Student: The target is a bacterial sulfurtransferase of the TusA family: MSDGTPKHDAEWDAGDMGCGDLVLELRLRLKDMAAGKVLKLRATDPGAPEDIPAWCGLTGHSLTHKQHPNYWIKRK

The starting binder is a nanobody, numbered sequentially along its chain: QVQLVESGGGLVQAGDSLRLSCAASGRTSILAAVAWFRQAPGKEREFVAAILLKTDLLYYADSVRGRFTISKDNAKNTVNLRMNSLKSEDTAIYYCAARVSSERLYELPVELFDYWGQGTQVTVSS

Predicted complex (target, then binder):
């Protein structure tokens, strides 16, 4: 059963990029996507489980699913 | 100008893997994206996968997602397509294509690609 994993439109592997660089580079990539499209982000940094949801809340992008190291972010 | 040369095609069995390479030469610094397209006999050329060169964003057609992996090798100036779990439906001529314009890179229709290779045949027998 794979329910709960949203479809995605683009993928990016950020590796273990640290939180400051991670959210900066994430912002740049989401600007290259149409509103409503979903990015599958791979982020292995140990801070990502806290940083990615917080960043989505601050920016208005939707975190539609989280399963570390993977994050599905809908561009708003 | 930019030249693209595909390699790695061949005849394989269903379930096999194959790796295609696209070697780019010339003024490759102007390229914004590289993509693989394919064309089966009697069908229109269809999108397979793309990589945006400055951001490493990856795009896949639904029919290949989870089976194919696009990657770039900056040292060799190549873009590669690893094709796993091949099916007879994957039989086609595979084309490497490159695009200069960075506008709306999320739109990857064939008409927006400026440079094309001559293609490499992939045949998957059952």
């Amino acid at each position: 059963m794979s329910d709960g994993t949203p479809k995605h439109d683009a993928e990016w592997d950020a590796g273990d990029m640290g939180c400051g660089d991670l959210v900066l580079e994430l912002r740049l990539r989401l600007k290259d996507m149409a509103a409503g499209k979903v990015l599958k982000l791979r982020a292995t940094d140990p801070g990502a489980p806290e940083d990615i949801p917080a960043w989505c809340g601050l920016t208005g992008h939707s975190l539609t699913h989280k399963q570390h190291p993977n994050y599905w972010i809908k561009r708003k | 100008q930019v030249q693209l040369v595909e390699s790695g095609g061949g005849l394989v069995q269903a379930g096999d893997s194959l790796r295609l390479s696209c070697a780019a030469s010339g003024r490759t610094s102007i390229l914004a994206a590289v993509a693989w397209f394919r064309q089966a006999p009697g069908k229109e050329r269809e999108f397979v996968a793309a990589i945006l060169l400055k951001t490493d964003l990856l795009y896949y057609a639904d029919s290949v997602r989870g089976r194919f992996t696009i990657s770039k090798d900056n040292a060799k100036n190549t873009v590669n397509l690893r094709m796993n779990s091949l099916k007879s439906e994957d039989t086609a001529i595979y084309y490497c294509a490159a695009r200069v314009s960075s506008e709306r890179l999320y739109e990857l229709p064939v008409e927006l690609f400026d440079y094309w290779g001559q293609g490499t045949q992939v045949t998957v027998s059952s």

Where do they meet?

Tutor: All structures and binding effects here are computed, not measured. The site spans a target strand carrying Ala10 and Glu11, a helix carrying Arg29, and nearby loops. In the binder's CDR2, Thr55 and Leu57 lie against Arg29, Thr55 also makes a backbone hydrogen bond to it, Leu58 pairs backbone to backbone with Glu11, and Tyr59 covers Asp9 and Ala10. In CDR3, Tyr106 rests on target Met33 and Ala34. From the framework, Tyr60 touches Glu11, Asp62 pairs with Lys7, and Arg65 hydrogen-bonds to His8 and forms a salt bridge with Glu11. Each variant is compared with the template, the best design so far.

Student: True or false: Y59W/Y106W/P109G changes binding very little.

Tutor: False; predicted binding improves, and this becomes the template. Trp59 keeps target Asp9 and Ala10 and reaches Met33, while Trp106 adds Asp32 to Met33 and Ala34. The larger rings plausibly cover more surface, and binder residues 52, 57 and 58 also gain contacts. Position 109 has no lasting contact either way. The three edits cannot be credited separately here.

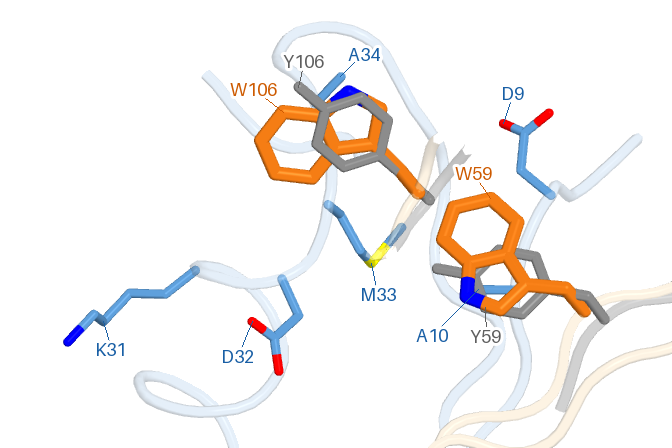
Y59W and Y106W near target Asp9, Ala10, Asp32, Met33 and Ala34, with old side chains gray, new ones orange and target residues blue. In every panel, a dashed line is a polar contact in that particular model; a bond that most other predictions lack is treated as absent in the text.

Student: Does L58I/W106A reduce affinity?

Tutor: Yes, predicted affinity decreases. Ile58 keeps the backbone bond to target Glu11 but no longer nestles against it. Ala106 only grazes Ala34, and binder Trp59 loses Asp9 and Met33. Removing the large ring is a plausible cause, though either edit could contribute.

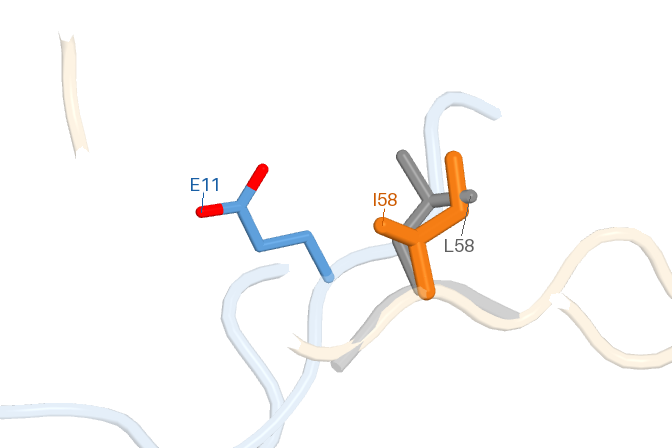
L58I beside target Glu11.

Student: Would L52I/S102R compromise the binder's hold?

Tutor: Unlikely; the modelled hold tightens, and both edits enter the template. Ile52 gives up leucine's contact with target Asp32, while CDR3 position 102, previously out of contact, reaches that carboxylate with arginine. The salt bridge may explain the gain, but neither edit is tested alone.

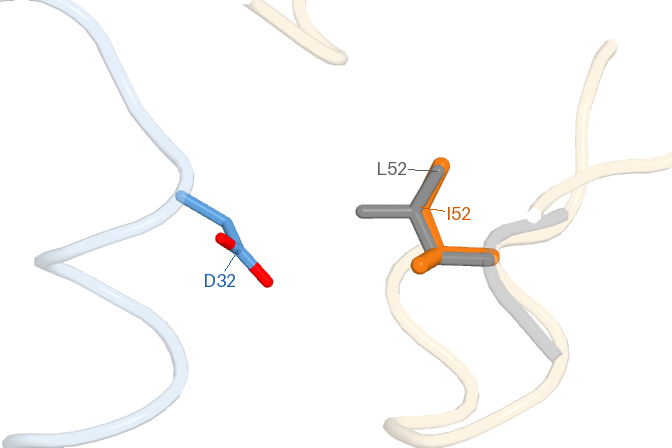
L52I beside target Asp32.

Student: Does W59Y/W106Y/G109P enhance binding?

Tutor: No, predicted binding falls sharply. With the starting residues restored, position 59 loses target Met33 and position 106 loses Asp32. The Arg102 salt bridge and Leu57's contact with Ala10 also go, suggesting that these positions support their neighbours in the interface.

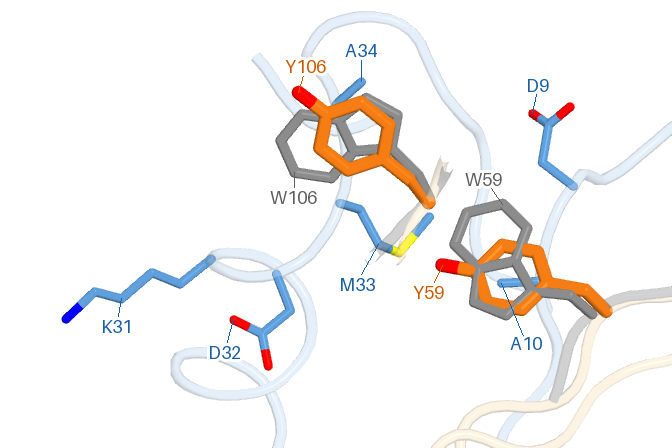
W59Y and W106Y near target Asp9, Ala10, Asp32, Met33 and Ala34.

Student: Would W59Y alone be preferred over the template?

Tutor: No, the template is predicted to bind better. Tyr59 falls short of target Met33, and again Leu57 loses Ala10 and Arg102 loses Asp32. This isolates a benefit of tryptophan at 59. The drop is smaller than with the triple reversal, so Trp106, Gly109 or both probably matter too.

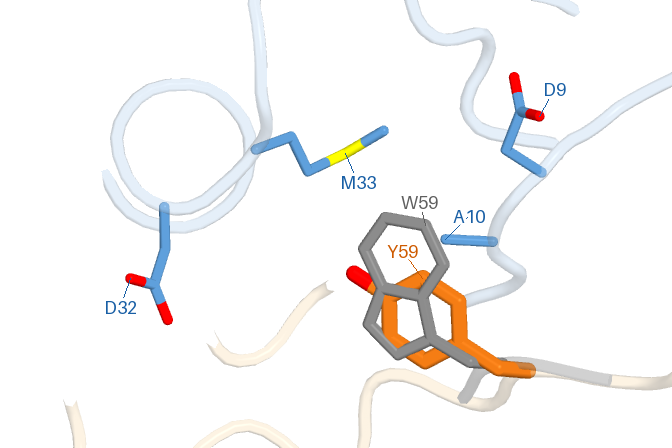
W59Y near target Asp9, Ala10, Asp32 and Met33.

Student: True or false: K54E/T55Y changes binding very little.

Tutor: False; computed binding deteriorates badly. Lys54 only brushes target Arg29, and Glu54 makes no lasting contact despite its complementary charge. Tyr55 keeps the backbone bond and adds Leu28 and Asp32, but binder Leu57 loses Arg29 and Arg65 loses a hydrogen bond to His8. The bulky ring may displace CDR2, although the charge reversal could also be responsible.

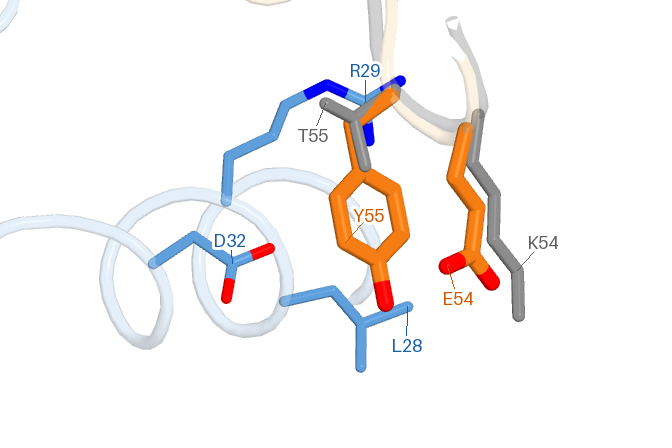
K54E and T55Y near target Leu28, Arg29 and Asp32.

Student: Does T55S/W59Y reduce affinity?

Tutor: Yes, affinity is expected to decrease. Ser55 keeps both of threonine's interactions with target Arg29. The lost contacts match those of W59Y alone, so the tyrosine could account for the decline, with no clear sign that serine adds harm.

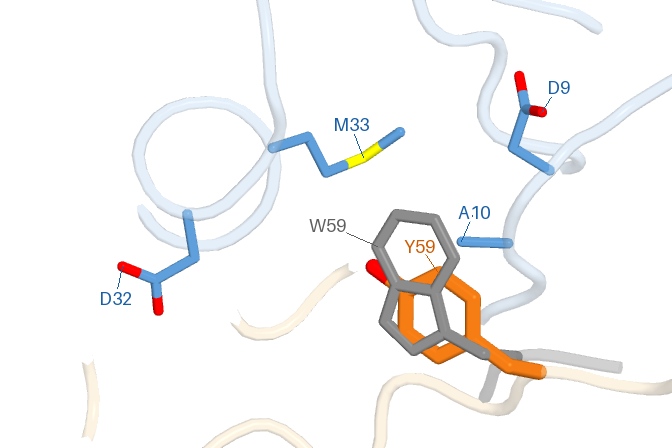
W59Y beside target Asp9, Ala10, Asp32 and Met33.

Student: Would L58H compromise the hold?

Tutor: Yes, severely, in the prediction. His58 keeps leucine's interactions with target Glu11 and adds a hydrogen bond to its backbone. Binder Ile52 gains Asp32, while Trp59 loses Met33. These contacts do not readily explain so large a drop.

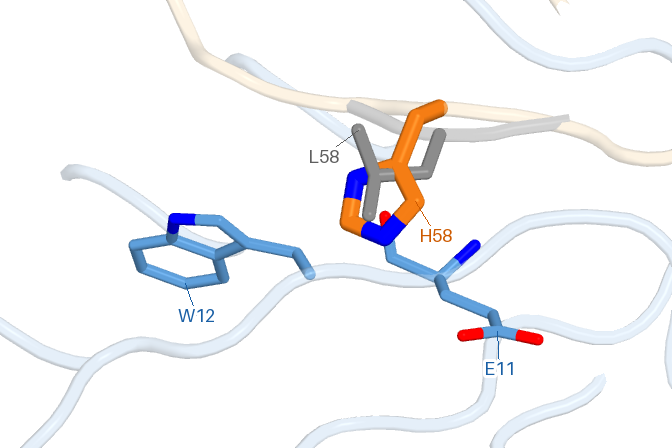
L58H beside target Glu11 and Trp12.

Student: Does L57D enhance binding?

Tutor: No, predicted binding is far weaker, and no reliable binding arrangement emerges. Leu57 sits among target Ala10, Met33 and Arg29. Aspartate would put a charge into that largely nonpolar space, near acidic Asp32, which is probably costly.

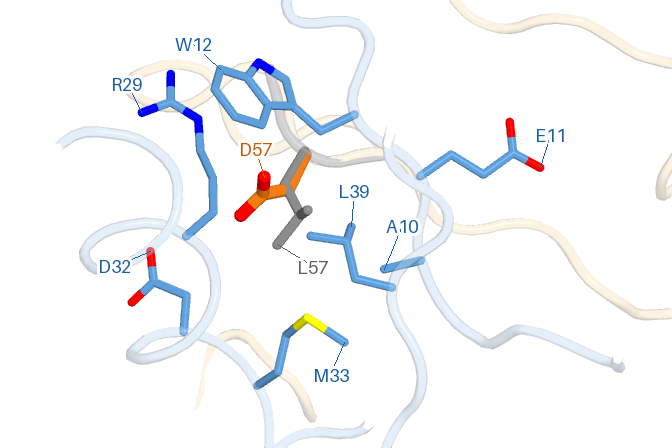
L57D laid onto the template's pose, among target Ala10, Arg29, Asp32 and Met33.

Student: Would T55R/L57F be preferred over the template?

Tutor: No, the prediction strongly favors the template, and the variant cannot be placed with confidence. Both original residues lie against target Arg29. Arg55 would bring like charges together, and Phe57 may be too large for leucine's space; either could be the problem.

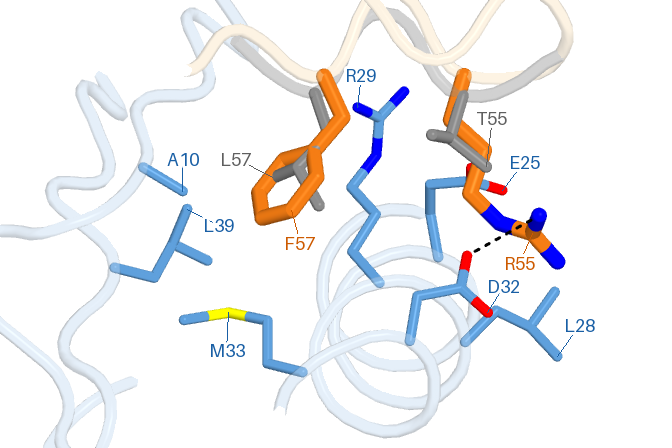
T55R and L57F near target Ala10, Leu28, Arg29, Asp32 and Met33.

Student: True or false: L58E changes binding very little.

Tutor: False; predicted binding deteriorates greatly. The backbone pairing survives, but Glu58 puts a negative charge beside target Glu11. Binder Arg65 loses its Glu11 salt bridge and a hydrogen bond to His8, and Leu57 loses Ala10. Repulsion probably unsettles this edge of the site.

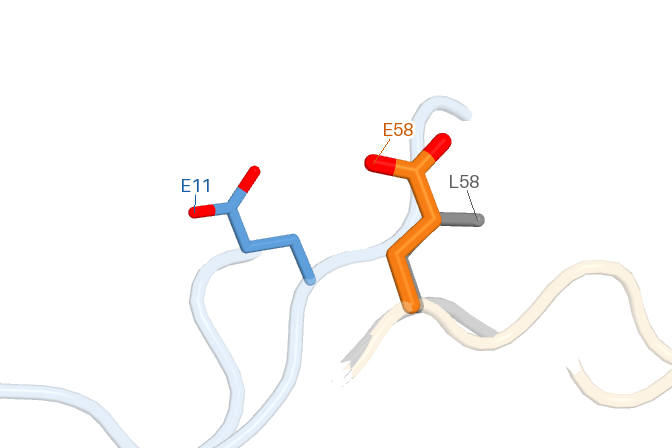
L58E beside target Glu11.

Student: Does L105A reduce affinity?

Tutor: Yes, computed affinity drops steeply. Leucine and alanine both merely skim target Asp32, so the contacts give no explanation. Leu105 might support the shape of CDR3 next to Trp106.

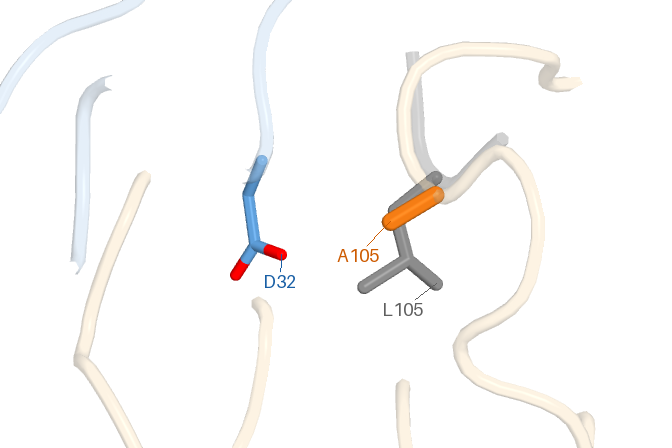
L105A near target Asp32.

Student: Would L108F compromise the hold?

Tutor: Unlikely; the hold is predicted to tighten, so Phe108 joins the template. Neither side chain has a lasting target contact, and binder Leu57 even loses Ala10. Any benefit is presumably indirect, perhaps through packing within CDR3.

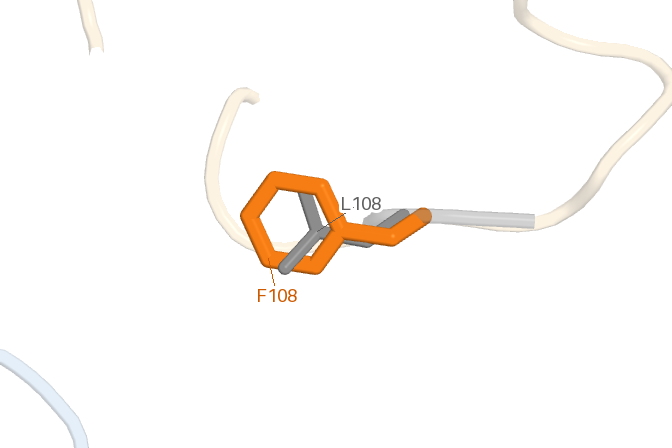
L108F, with no target residue close enough to be drawn.

Student: Does D56T enhance binding?

Tutor: No, predicted binding is essentially unaltered, and the template keeps Asp56. Both residues lightly touch target Glu11 and Trp12, and threonine also grazes Arg29. Removing this peripheral charge seems to do little by itself.

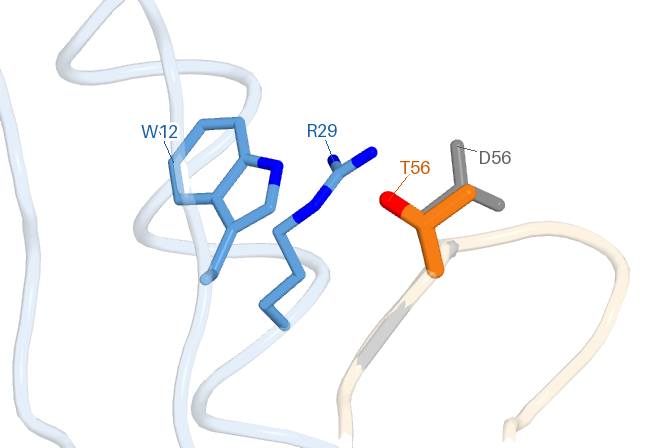
D56T near target Trp12 and Arg29.

Student: Would F113Y be preferred over the template?

Tutor: No; neither is expected to bind appreciably better, so the template stands. This CDR3 position stays clear of the target with or without the hydroxyl. Binder Leu57 gains contacts with Ala10 and Met33, to no evident benefit.

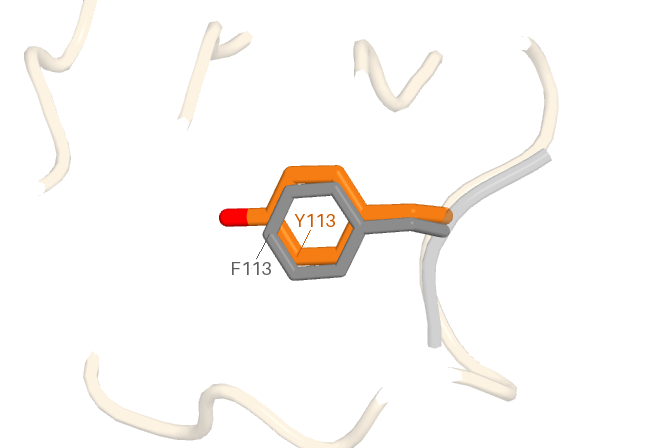
F113Y, with no target residue close enough to be drawn.

Student: True or false: L57F/L58F changes binding very little.

Tutor: False; modelled binding deteriorates drastically, leaving no dependable pose. In the template, Leu57 lies against target Arg29 and Leu58 pairs with Glu11. Two rings may crowd this stretch. Both variants containing Phe57 lose a reliable pose, but each carries a second edit.

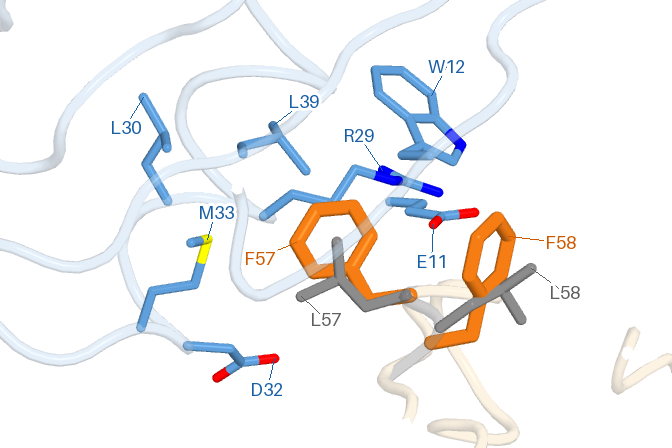
L57F and L58F laid onto the template's pose, near target Glu11, Trp12, Arg29 and Met33.

Student: Does D56K reduce affinity?

Tutor: Yes, predicted affinity decreases. Like aspartate, Lys56 makes only glancing contact with target Glu11 and Trp12, while binder Arg65 loses its salt bridge to Glu11. Since threonine is tolerated, lysine's length or positive charge seems a likelier cause than the missing aspartate.

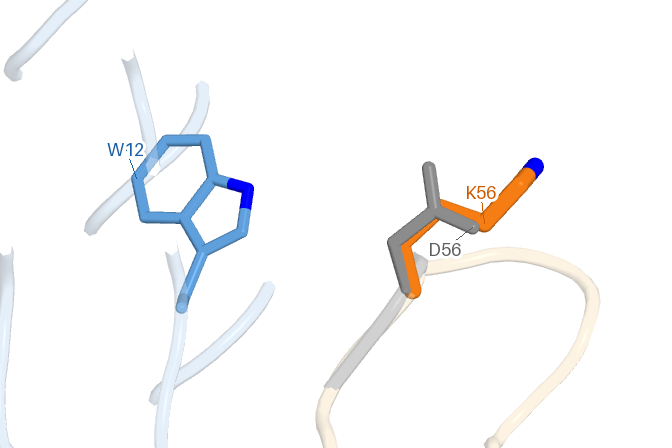
D56K near target Trp12.

Student: Would D56T/L58H compromise the hold?

Tutor: Unlikely; the computed hold tightens, and this becomes the template. Thr56 remains peripheral, while His58 keeps the backbone pairing, lies against target Glu11 and adds a hydrogen bond to its backbone. Binder Ile52 and Leu57 gain Asp32, and Leu57 regains Ala10, though Trp59 loses Asp9 and Met33. Separately, D56T is neutral and L58H very damaging, so histidine's value appears to depend on context. That could mean Thr56, or Phe108, which the earlier histidine variant lacks.

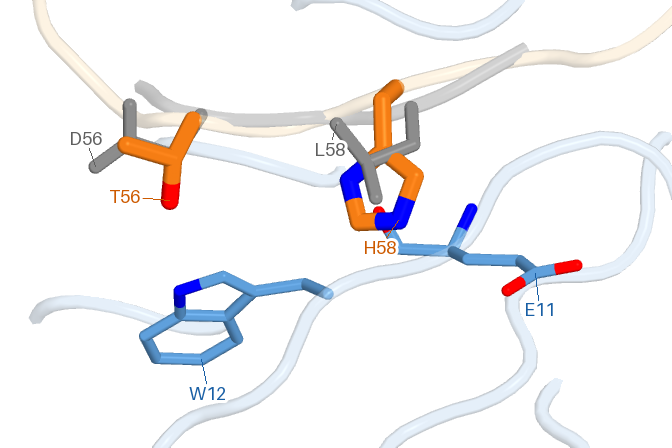
D56T and L58H near target Glu11 and Trp12.

Student: Does L57D/L105W enhance binding?

Tutor: No, predicted binding is much poorer, with no trustworthy pose. Leu57's contacts with target Ala10, Arg29 and Asp32 can no longer be assumed. L57D alone has the same effect on an earlier template, so this says little about tryptophan at 105, where leucine only brushes Asp32.

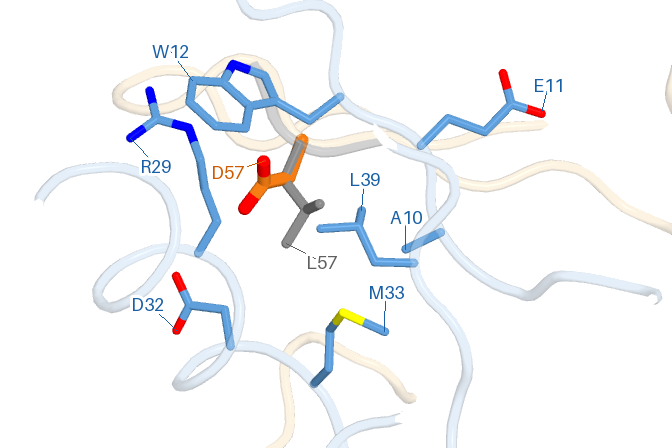
L57D laid onto the template's pose, near target Ala10, Arg29, Asp32 and Met33.

Student: Which design is best overall?

Tutor: The one carrying L52I/D56T/L58H/Y59W/S102R/Y106W/L108F/P109G. It is predicted to bind far better than the start, with a confidently modelled interface: QVQLVESGGGLVQAGDSLRLSCAASGRTSILAAVAWFRQAPGKEREFVAAIILKTTLHWYADSVRGRFTISKDNAKNTVNLRMNSLKSEDTAIYYCAARVSRERLWEFGVELFDYWGQGTQVTVSS

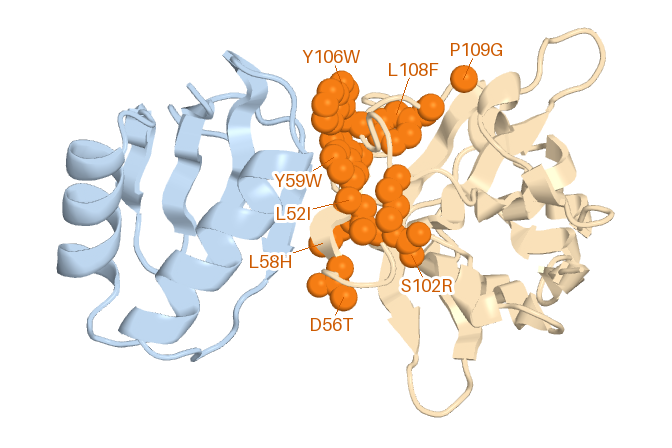
The whole final complex, with the target pale blue, the binder pale orange and side chains that differ from the start as orange spheres.

Student: What does this target want from a binder?

Tutor: The predictions favor a CDR2 that bridges the target's strand and helix. That means a small residue at binder position 55 against Arg29, leucine at 57 among Ala10, Arg29 and Asp32, and tryptophan at 59 over Ala10. Position 58 pairs its backbone with Glu11, using leucine or, in the company of Thr56 and Phe108, histidine. Framework Tyr60 and Arg65 also hold Glu11, and Arg65 engages His8.

In CDR3 they favor Trp106 across target Asp32, Met33 and Ala34, with Leu105 and Phe108 apparently helping indirectly. Ile52, Arg102 and Gly109 are never tested alone, and the Arg102 salt bridge is not among the final contacts.

They disfavor acidic side chains at 57 or 58, lysine at 56, tyrosine at 59 and alanine at 105. Bulky residues at 55 and 57 also look risky, though that evidence comes only from combined edits.